Shaping a minibinder against a cyanobacterial universal stress protein

An arginine, set between a valine and a phenylalanine on a helix, stood out in a site otherwise rich in hydrophobic side chains. It belonged to our target, a putative universal stress protein from Cyanophyceae, which we paired with a 71-residue minibinder. All the structures and binding effects described here were predicted by computation, and none is an experimental finding.

The target sequence was: MVLFSKDRILVPTDFSEKSIQAIKETNAFADANTQLYIVHVLKPLEATEPGVVWESVDTEKRTQTILALFEEKFPKSEYEGLVFEVRNGDPTAEIIDYAEYRNIDLIVMPSRGRTGISRFFMGSIAERVVRFAHCPVLVLKQQKKATTATT

The starting binder was: PPPPPDDEILYVEIWYPPDESPTEEEIEELREEGFFINYEYVRDPLGRMFLLLEMEVTPEQLRRFFSRRRR

The two are predicted to dock like this:
């Protein structure tokens, strides 16, 4: 019995420790018929640095850097069959568009430290993806061990 | 080899869009398999109804949950 289809799974990443762990866990949980897609969305550079307003040149170099970083973190010799792409734009919009482009059945996202997606937390990437994705979204949350401080 | 973190409890939320939700019968089947599951219906500001499925799982239980069932 399956709560969701798992043929095509998308894991967005910002290369944080939580997002890297989410990729590793999803890959370990997937079976041989599952295709994992990993996406990193490059946001526009901030205007605080003088050299970064030349977006077209810097974007190509940033993309090459991110591709190399992904290969370093997930070498093909250890992680066969991962599909990694870099997209440019608003993270929420690009994640949703990529999920539609690849016919994703499940999006897996890490949570940013609070318990779950608050119904009243506006503006988080995960909340917006949940609301506008066409497929289920699994949010991985790390709960502390049930530690009763009765020492 | 270091053991998996068998004491770590993962809190997992699954958000289903309005047309993709499991039935209550399917959820009850998971409860019968020993999963701790709560669910609720959540309406967004645009009036769309989502099903939130909440689970507390070990990494091993989550792995089984992703495992394909053959019958």
């Amino acid at each position: 019995m399956v709560l969701f289809s798992k043929d095509r799974i998308l894991v967005p990443t910002d290369f944080s420790e939580k997002s890297i762990q989410a990729i590793k866990e999803t890959n370990a949980f997937a079976d041989a018929n599952t295709q994992l897609y990993i996406v990193h969305v490059l946001k526009p550079l901030e205007a605080t640095e003088p050299g970064v307003v030349w977006e077209s040149v810097d974007t190509e170099k940033r993309t090459q850097t991110i591709l190399a970083l992904f290969e370093e973190k997930f070498p093909k010799s250890e992680y066969e069959g991962l599909v990694f792409e870099v997209r440019n734009g608003d993270p929420t919009a690009e994640i949703i568009d990529y999920a539609e482009y690849r016919n994703i059945d499940l999006i897996v996202m890490p949570s940013r430290g609070r318990t779950g997606i608050s119904r009243f937390f506006m503006g988080s990437i995960a909340e917006r993806v949940v609301r506008f994705a066409h497929c289920p979204v699994l949010v991985l949350k790390q709960q502390k061990k049930a530690t009763t401080a009765t020492t | 080899p270091p053991p998996p973190p068998d004491d770590e409890i993962l809190y997992v939320e699954i958000w289903y869009p309005p047309d993709e939700s499991p039935t209550e019968e399917e959820i009850e089947e998971l409860r019968e398999e020993g999963f701790f599951i709560n669910y609720e219906y959540v309406r967004d500001p645009l009036g769309r109804m989502f099903l939130l499925l909440e689970m507390e799982v070990t990494p091993e239980q989550l792995r089984r949950f992703f495992s394909r069932r053959r019958r």

That arginine was the target's R131. The binder laid its first strand alongside target V137 to K141, making backbone hydrogen bonds, while its second helix faced target F4 and F29. Each round made a mutation in the best binder so far, which we will call the reference.

We began with F66M, in the binder's second helix, where the phenylalanine lay against target F4, F29, L106 and L138. With this mutation, predicted binding was comparable, and the reference stayed. Methionine kept F4, F29 and a backbone hydrogen bond to target K6, but let go of both leucines. A flexible hydrophobic chain apparently sufficed here.

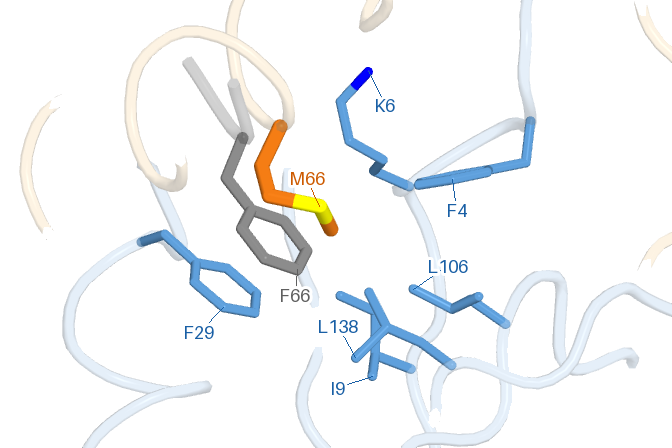
F66M near target F4, F29, L106 and L138, with the old side chain gray, the new one orange and target residues blue. The close-ups each come from a single predicted structure, whose polar contacts are dashed; only those that persist from model to model count as bonds in the text.

Next came W15M, in the first strand, where the tryptophan rested on target I117 and V130. The prediction marked it as affinity-reducing, and it was dropped. Methionine preserved the V130 contact and the backbone pairing with target V137, but lost I117. The broad indole ring probably covered this hydrophobic surface better than a thin chain could.

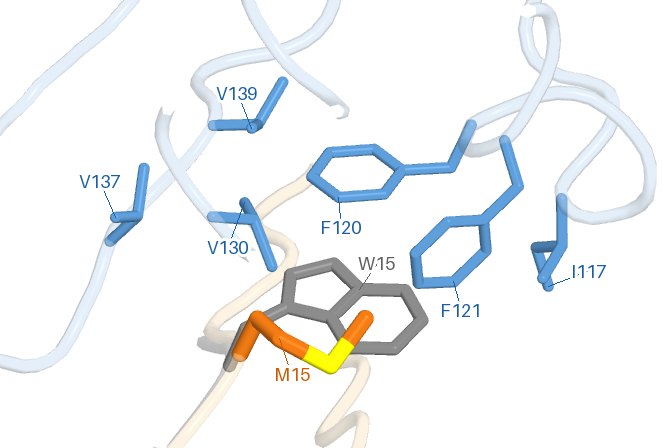
W15M with target I117, V130 and V137.

E40M replaced a glutamate in the second strand that formed a salt bridge with target R119. With it in place, the binder matched the reference in predicted binding and was not kept. Methionine found no lasting contact, so the bridge seemed to be worth little, as is common when water competes for both charges.

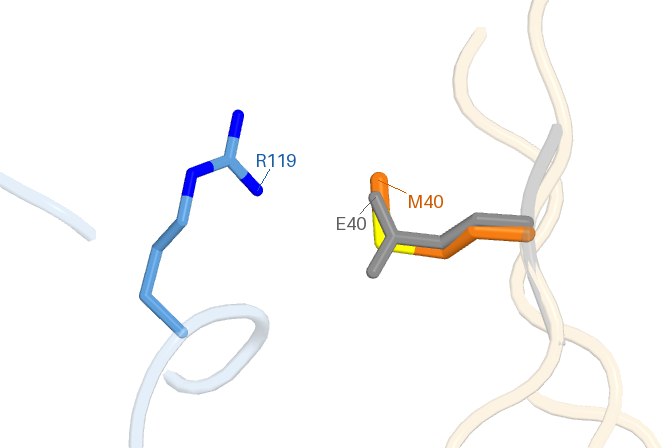
E40M beside target R119.

F66T returned to the phenylalanine lying among target F4, F29, L106 and L138. When we put it into the binder, predicted affinity held, and the reference stood. Yet the small threonine only grazed target F4 and K6. The contacts did not explain this tolerance, but it warned us that a residue with many neighbours need not be indispensable.

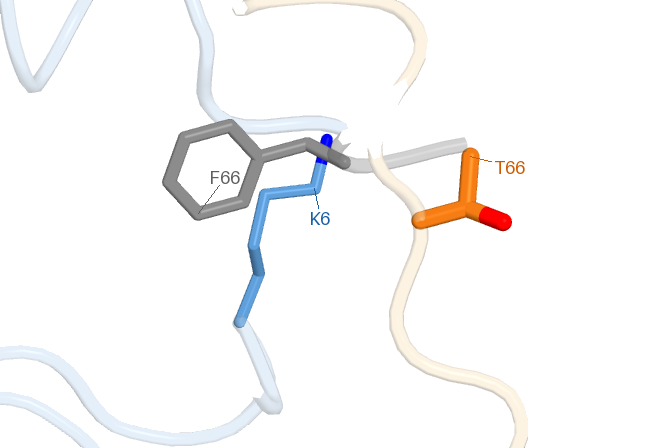
F66T near target K6, with the old binder superimposed on the new pose.

One position along, S67Y replaced a serine that just brushed target K6. The modelled complex seemed just as tightly bound, so we kept the serine. Tyrosine leaned on target K6 and D31 and hydrogen-bonded to D31, while binder Y16 lost touch with target L3. The gain and the loss may have cancelled.

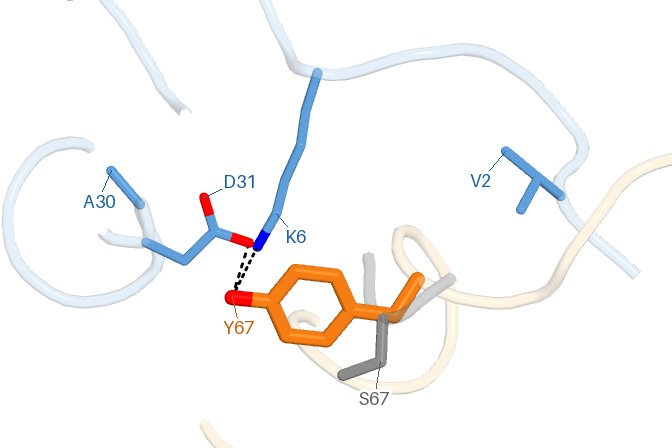
S67Y near target K6 and D31, with the old binder overlaid on the new pose.

R69A shortened an arginine in the binder's tail that scarcely reached target M1. Binding was predicted to be comparable after this change, which was not adopted. Alanine settled against target F4, but a methyl group buries little surface, and the arginine had presumably contributed little to begin with.

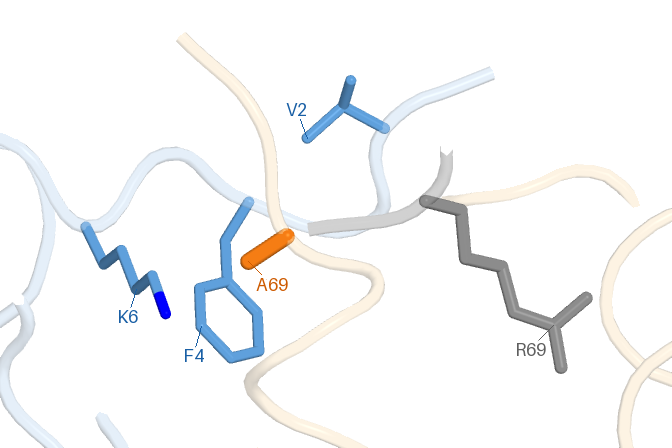
R69A near target V2, F4 and K6, with the old binder placed on the new pose.

E8R reversed a charge in the loop before the first strand, where the glutamate hydrogen-bonded to target Q142. The prediction classed it as affinity-enhancing, and it became the new reference. Arginine formed a salt bridge with E25 on a target helix. Elsewhere, binder W15, D44 and P45 picked up target F121, while binder Y16 left target L3. Offering a positive charge to an acidic neighbour was the likeliest benefit, though the shifted packing may have helped.

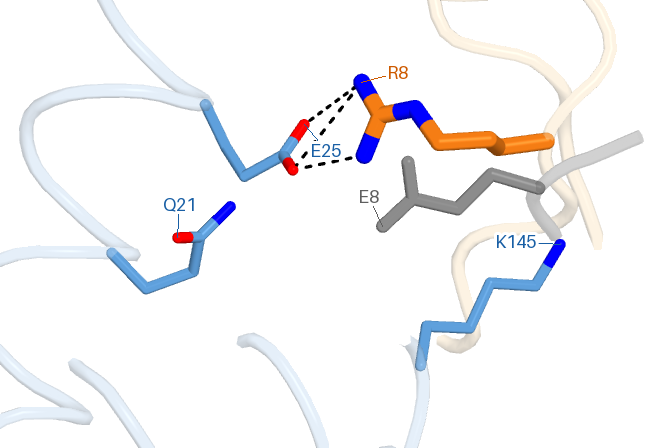
E8R with target Q21, E25 and K145, the old binder superimposed on the new pose.

Now carrying R8, we tried R63E, at a second-helix arginine lying against target F29. This binder was predicted to match the reference and was set aside. Glutamate kept the F29 contact and added a salt bridge to target K6. Either side chain could presumably offer its carbon stem to the ring, and the new charge pair brought no evident benefit.

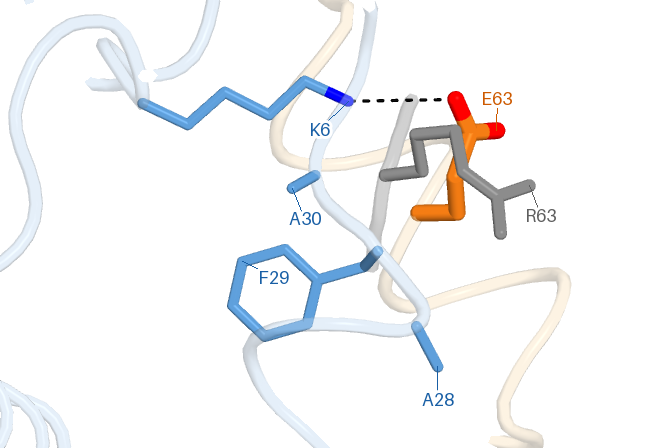
R63E with target K6 and F29.

F50I changed a third-strand phenylalanine that sat against target V130 and R131. When it went into the binder, predicted affinity fell, so phenylalanine stayed. Isoleucine touched target F120 instead, binder W15 lost target I117, and the salt bridge from binder D44 to R131 disappeared. A flat aromatic ring is a good partner for arginine, and it may have held R131 in position for that bridge.

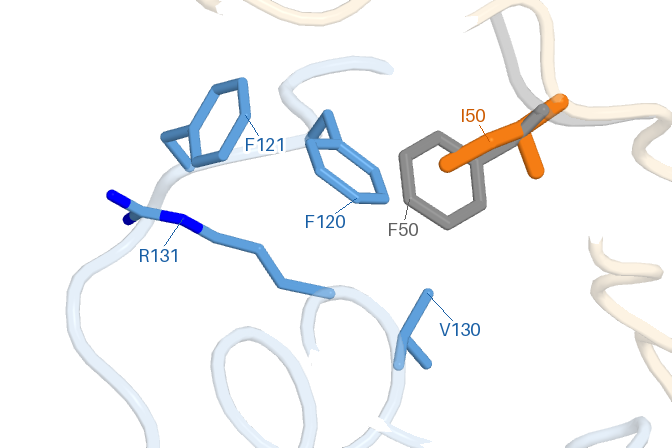
F50I with target F120, V130 and R131.

L62F enlarged the second-helix leucine that touched target F29. With it, the modelled complex seemed more loosely bound, and it was discarded. Phenylalanine kept F29 and also reached target L138 and L140, but binder V42 lost target R119, and binder D44 and P45 lost target F121. The bulkier ring may have nudged the binder out of its seat, giving more local contact but a poorer overall fit.

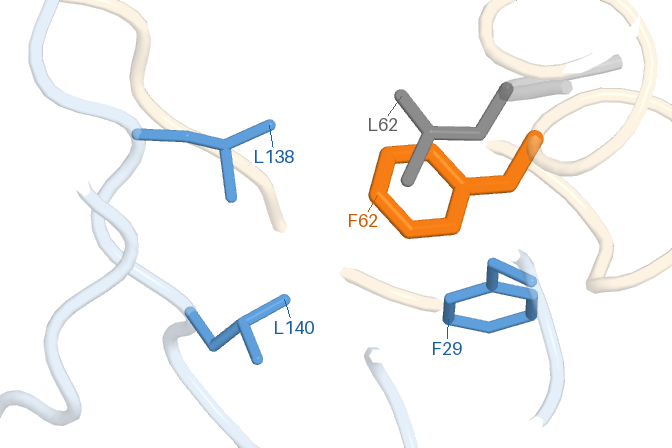
L62F with target F29, L138 and L140.

E29A trimmed a first-helix glutamate that only skimmed target M1. Predicted binding came out comparable, leaving the reference unchanged. Alanine had no stable partner on the target, and although contacts elsewhere were reshuffled, this position appeared to lie at the margin of the interface.

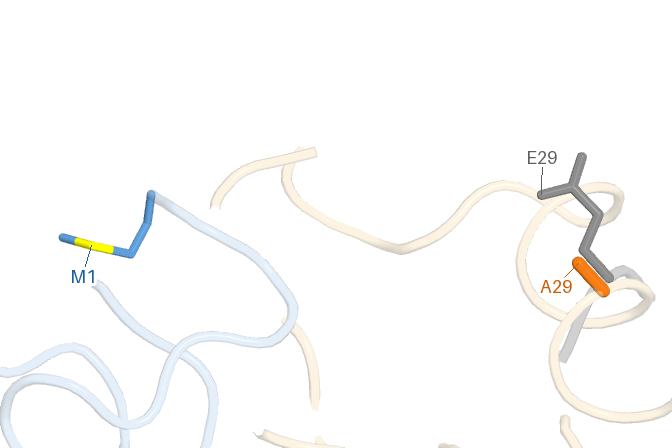
E29A near target M1.

E40L again replaced the glutamate paired with target R119. It was predicted to be affinity-neutral and was not retained. Like methionine before it, leucine made no persistent contact. Together, these variants suggested that the position neither needed its charge nor gained from a hydrophobic side chain.

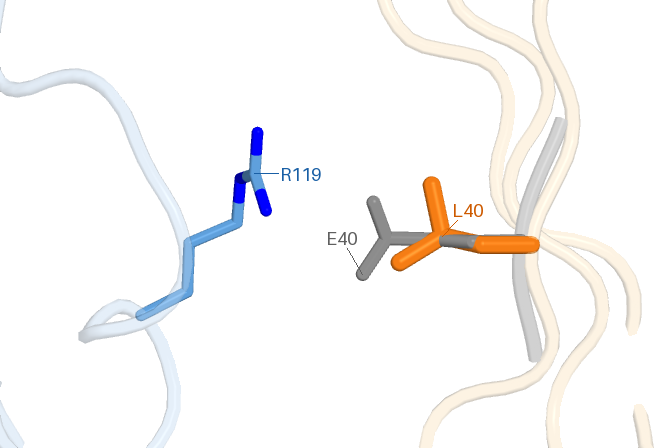
E40L beside target R119.

Y16M altered the first-strand tyrosine that, in this reference, touched target F4 and P136. With methionine in place, the binder underperformed the reference in the prediction, and tyrosine stayed. F4 remained in contact but P136 did not, and neighbouring binder P17 came away from target C135 and P136. Aromatic rings stack well against proline, so the tyrosine probably secured this end of the strand.

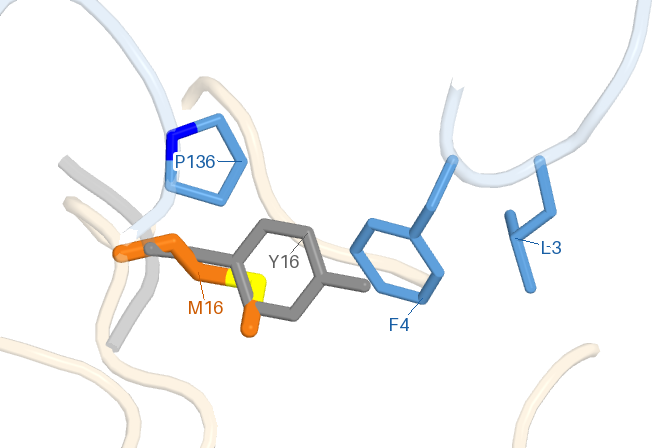
Y16M with target L3, F4 and P136.

F66Y added a hydroxyl to the phenylalanine then nestled among target F4, K6, F29, L106 and L138. When we put it in, predicted affinity fell, and it was rejected. Tyrosine made only glancing contact with target V2, F4 and K6. Threonine had also surrendered the packing without penalty, albeit in the earlier reference, so that loss alone was a poor explanation. Perhaps a large, rigid ring with a polar tip was harder to accommodate beside this hydrophobic patch.

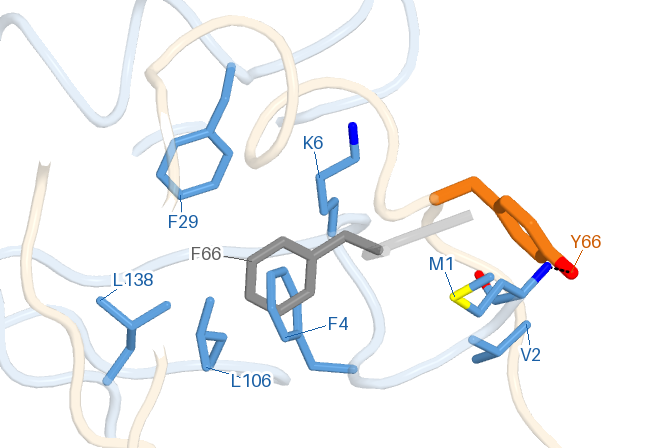
F66Y with target F4, K6, F29, L106 and L138.

P45M replaced a loop proline resting on target F121 and R131. The modelled complex seemed just as tightly bound, and the reference stood. Methionine hardly reached R131, and binder W15 and D44 also lost F121. This suggested that the F121 contacts, which had arrived with E8R, were dispensable.

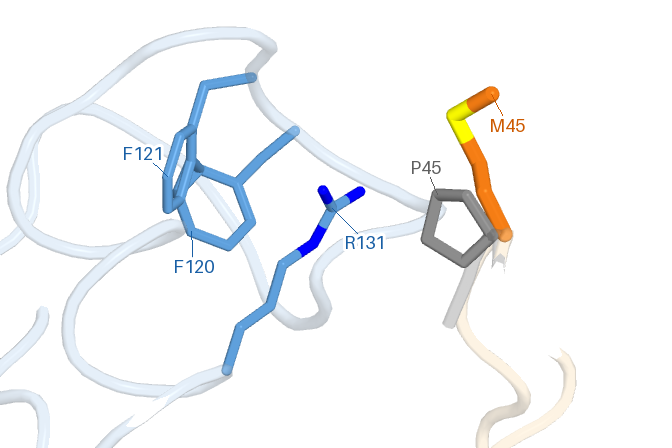
P45M with target F120, F121 and R131.

R43D reversed the charge of a second-strand arginine that lightly touched target R119 and F121. Binding was predicted to be poorer, so arginine stayed. Aspartate made no lasting contact, and binder W15, V42 and D44 lost their hold on that pair of target residues. The same losses had been harmless with P45M, so they did not explain the outcome. Aspartate is a poor strand former, and it may have unsettled the binder itself.

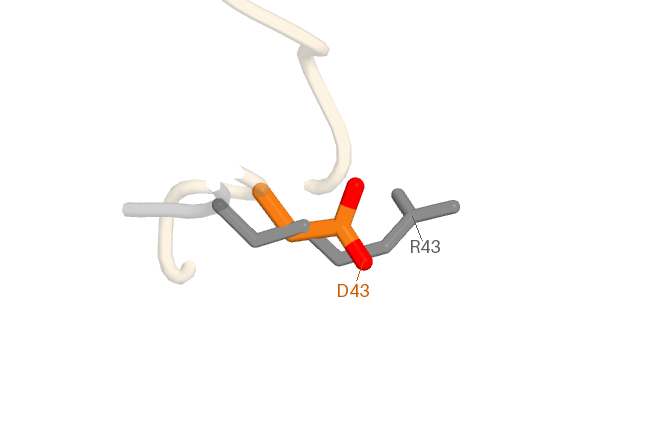
R43D, with no target residue near enough to be drawn.

P5V changed a proline near the binder's N-terminus that had no regular contact with the target. The prediction rated it affinity-neutral, and it was not carried forward. Valine found no partner either, which probably explained the indifference, although contacts elsewhere drifted from target F121 to F120.

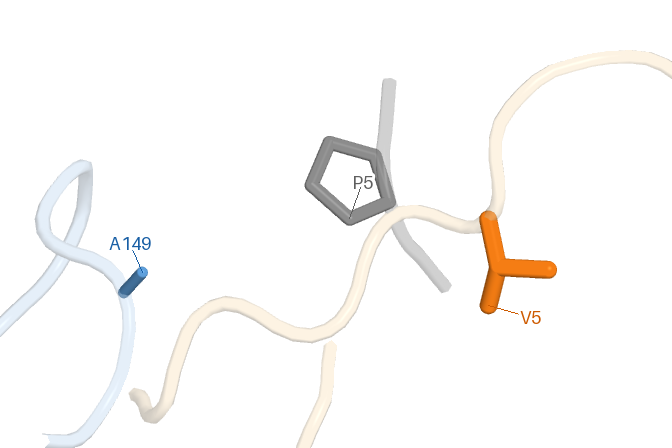
P5V with target A149.

L62D put a charge in place of the leucine against target F29. This binder was predicted to underperform the reference by a wide margin and was abandoned. Aspartate did not engage the target, binder R63 lost F29, and binder F66 lost target L106. A carboxylate is costly to bury, and it probably drove the helix away from the hydrophobic surface. Taken with L62F, this implied that the position needed both a nonpolar side chain and the appropriate size.

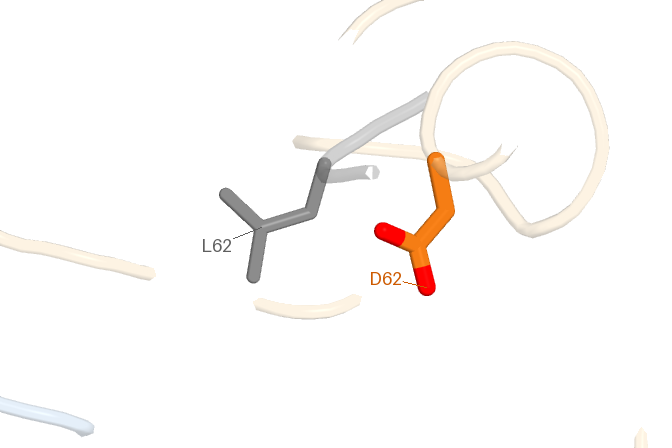
L62D, with the old binder overlaid on the new pose and no target residue near enough to be drawn.

P3L replaced another N-terminal proline with no settled target contact. When we put it into the binder, predicted affinity rose, and it became the reference. The leucine lay against target K24 and E25, on the helix already engaged by binder R8. Binder Y16 regained target L3 and binder S67 hydrogen-bonded to target K6, while binder F66 exchanged target F29 for S5. Lysine and glutamate have nonpolar stems, and covering them probably gave the loose terminus an anchor.

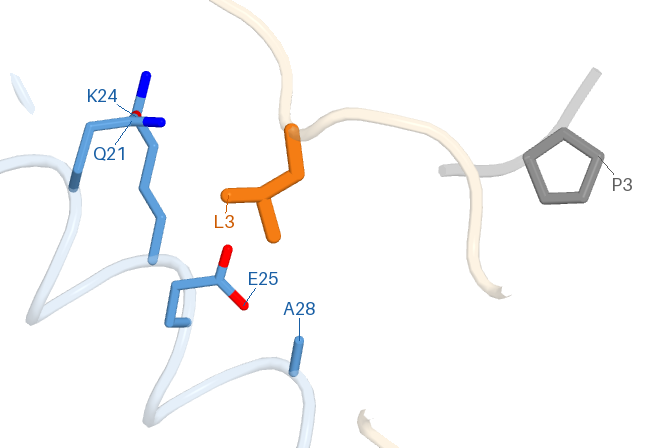
P3L with target Q21, K24, E25 and A28, the old binder superimposed on the new pose.

That design, carrying E8R and P3L, was the best overall. It was predicted to bind far better than the starting binder, with a confidently modelled interface.

Its sequence was: PPLPPDDRILYVEIWYPPDESPTEEEIEELREEGFFINYEYVRDPLGRMFLLLEMEVTPEQLRRFFSRRRR

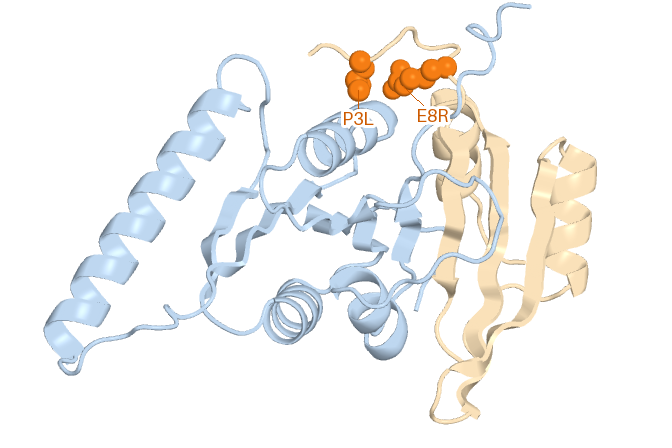
The whole final complex, with the target pale blue, the binder pale orange and the side chains that differ from the start as orange spheres.

So what did this target want? The predictions favored a strand paired with target V137 to K141 and supported by aromatic side chains: binder W15 over target V130, binder Y16 against target P136, and binder F50 against target R131, with binder D44 supplying a salt bridge. They favored a moderately sized hydrophobic residue, leucine, at binder position 62 against target F29. Both gains came at the target helix bearing K24 and E25, from a positive side chain at binder position 8 and a nonpolar one at position 3.

Binder positions 5, 29, 40, 45, 63, 67 and 69 tolerated the substitutions tried, and position 66 accepted methionine or threonine. The predictions argued against giving up the aromatic rings at binder positions 15, 16 and 50, against tyrosine at 66 and aspartate at 43, and against a bulky ring or, above all, a negative charge at 62.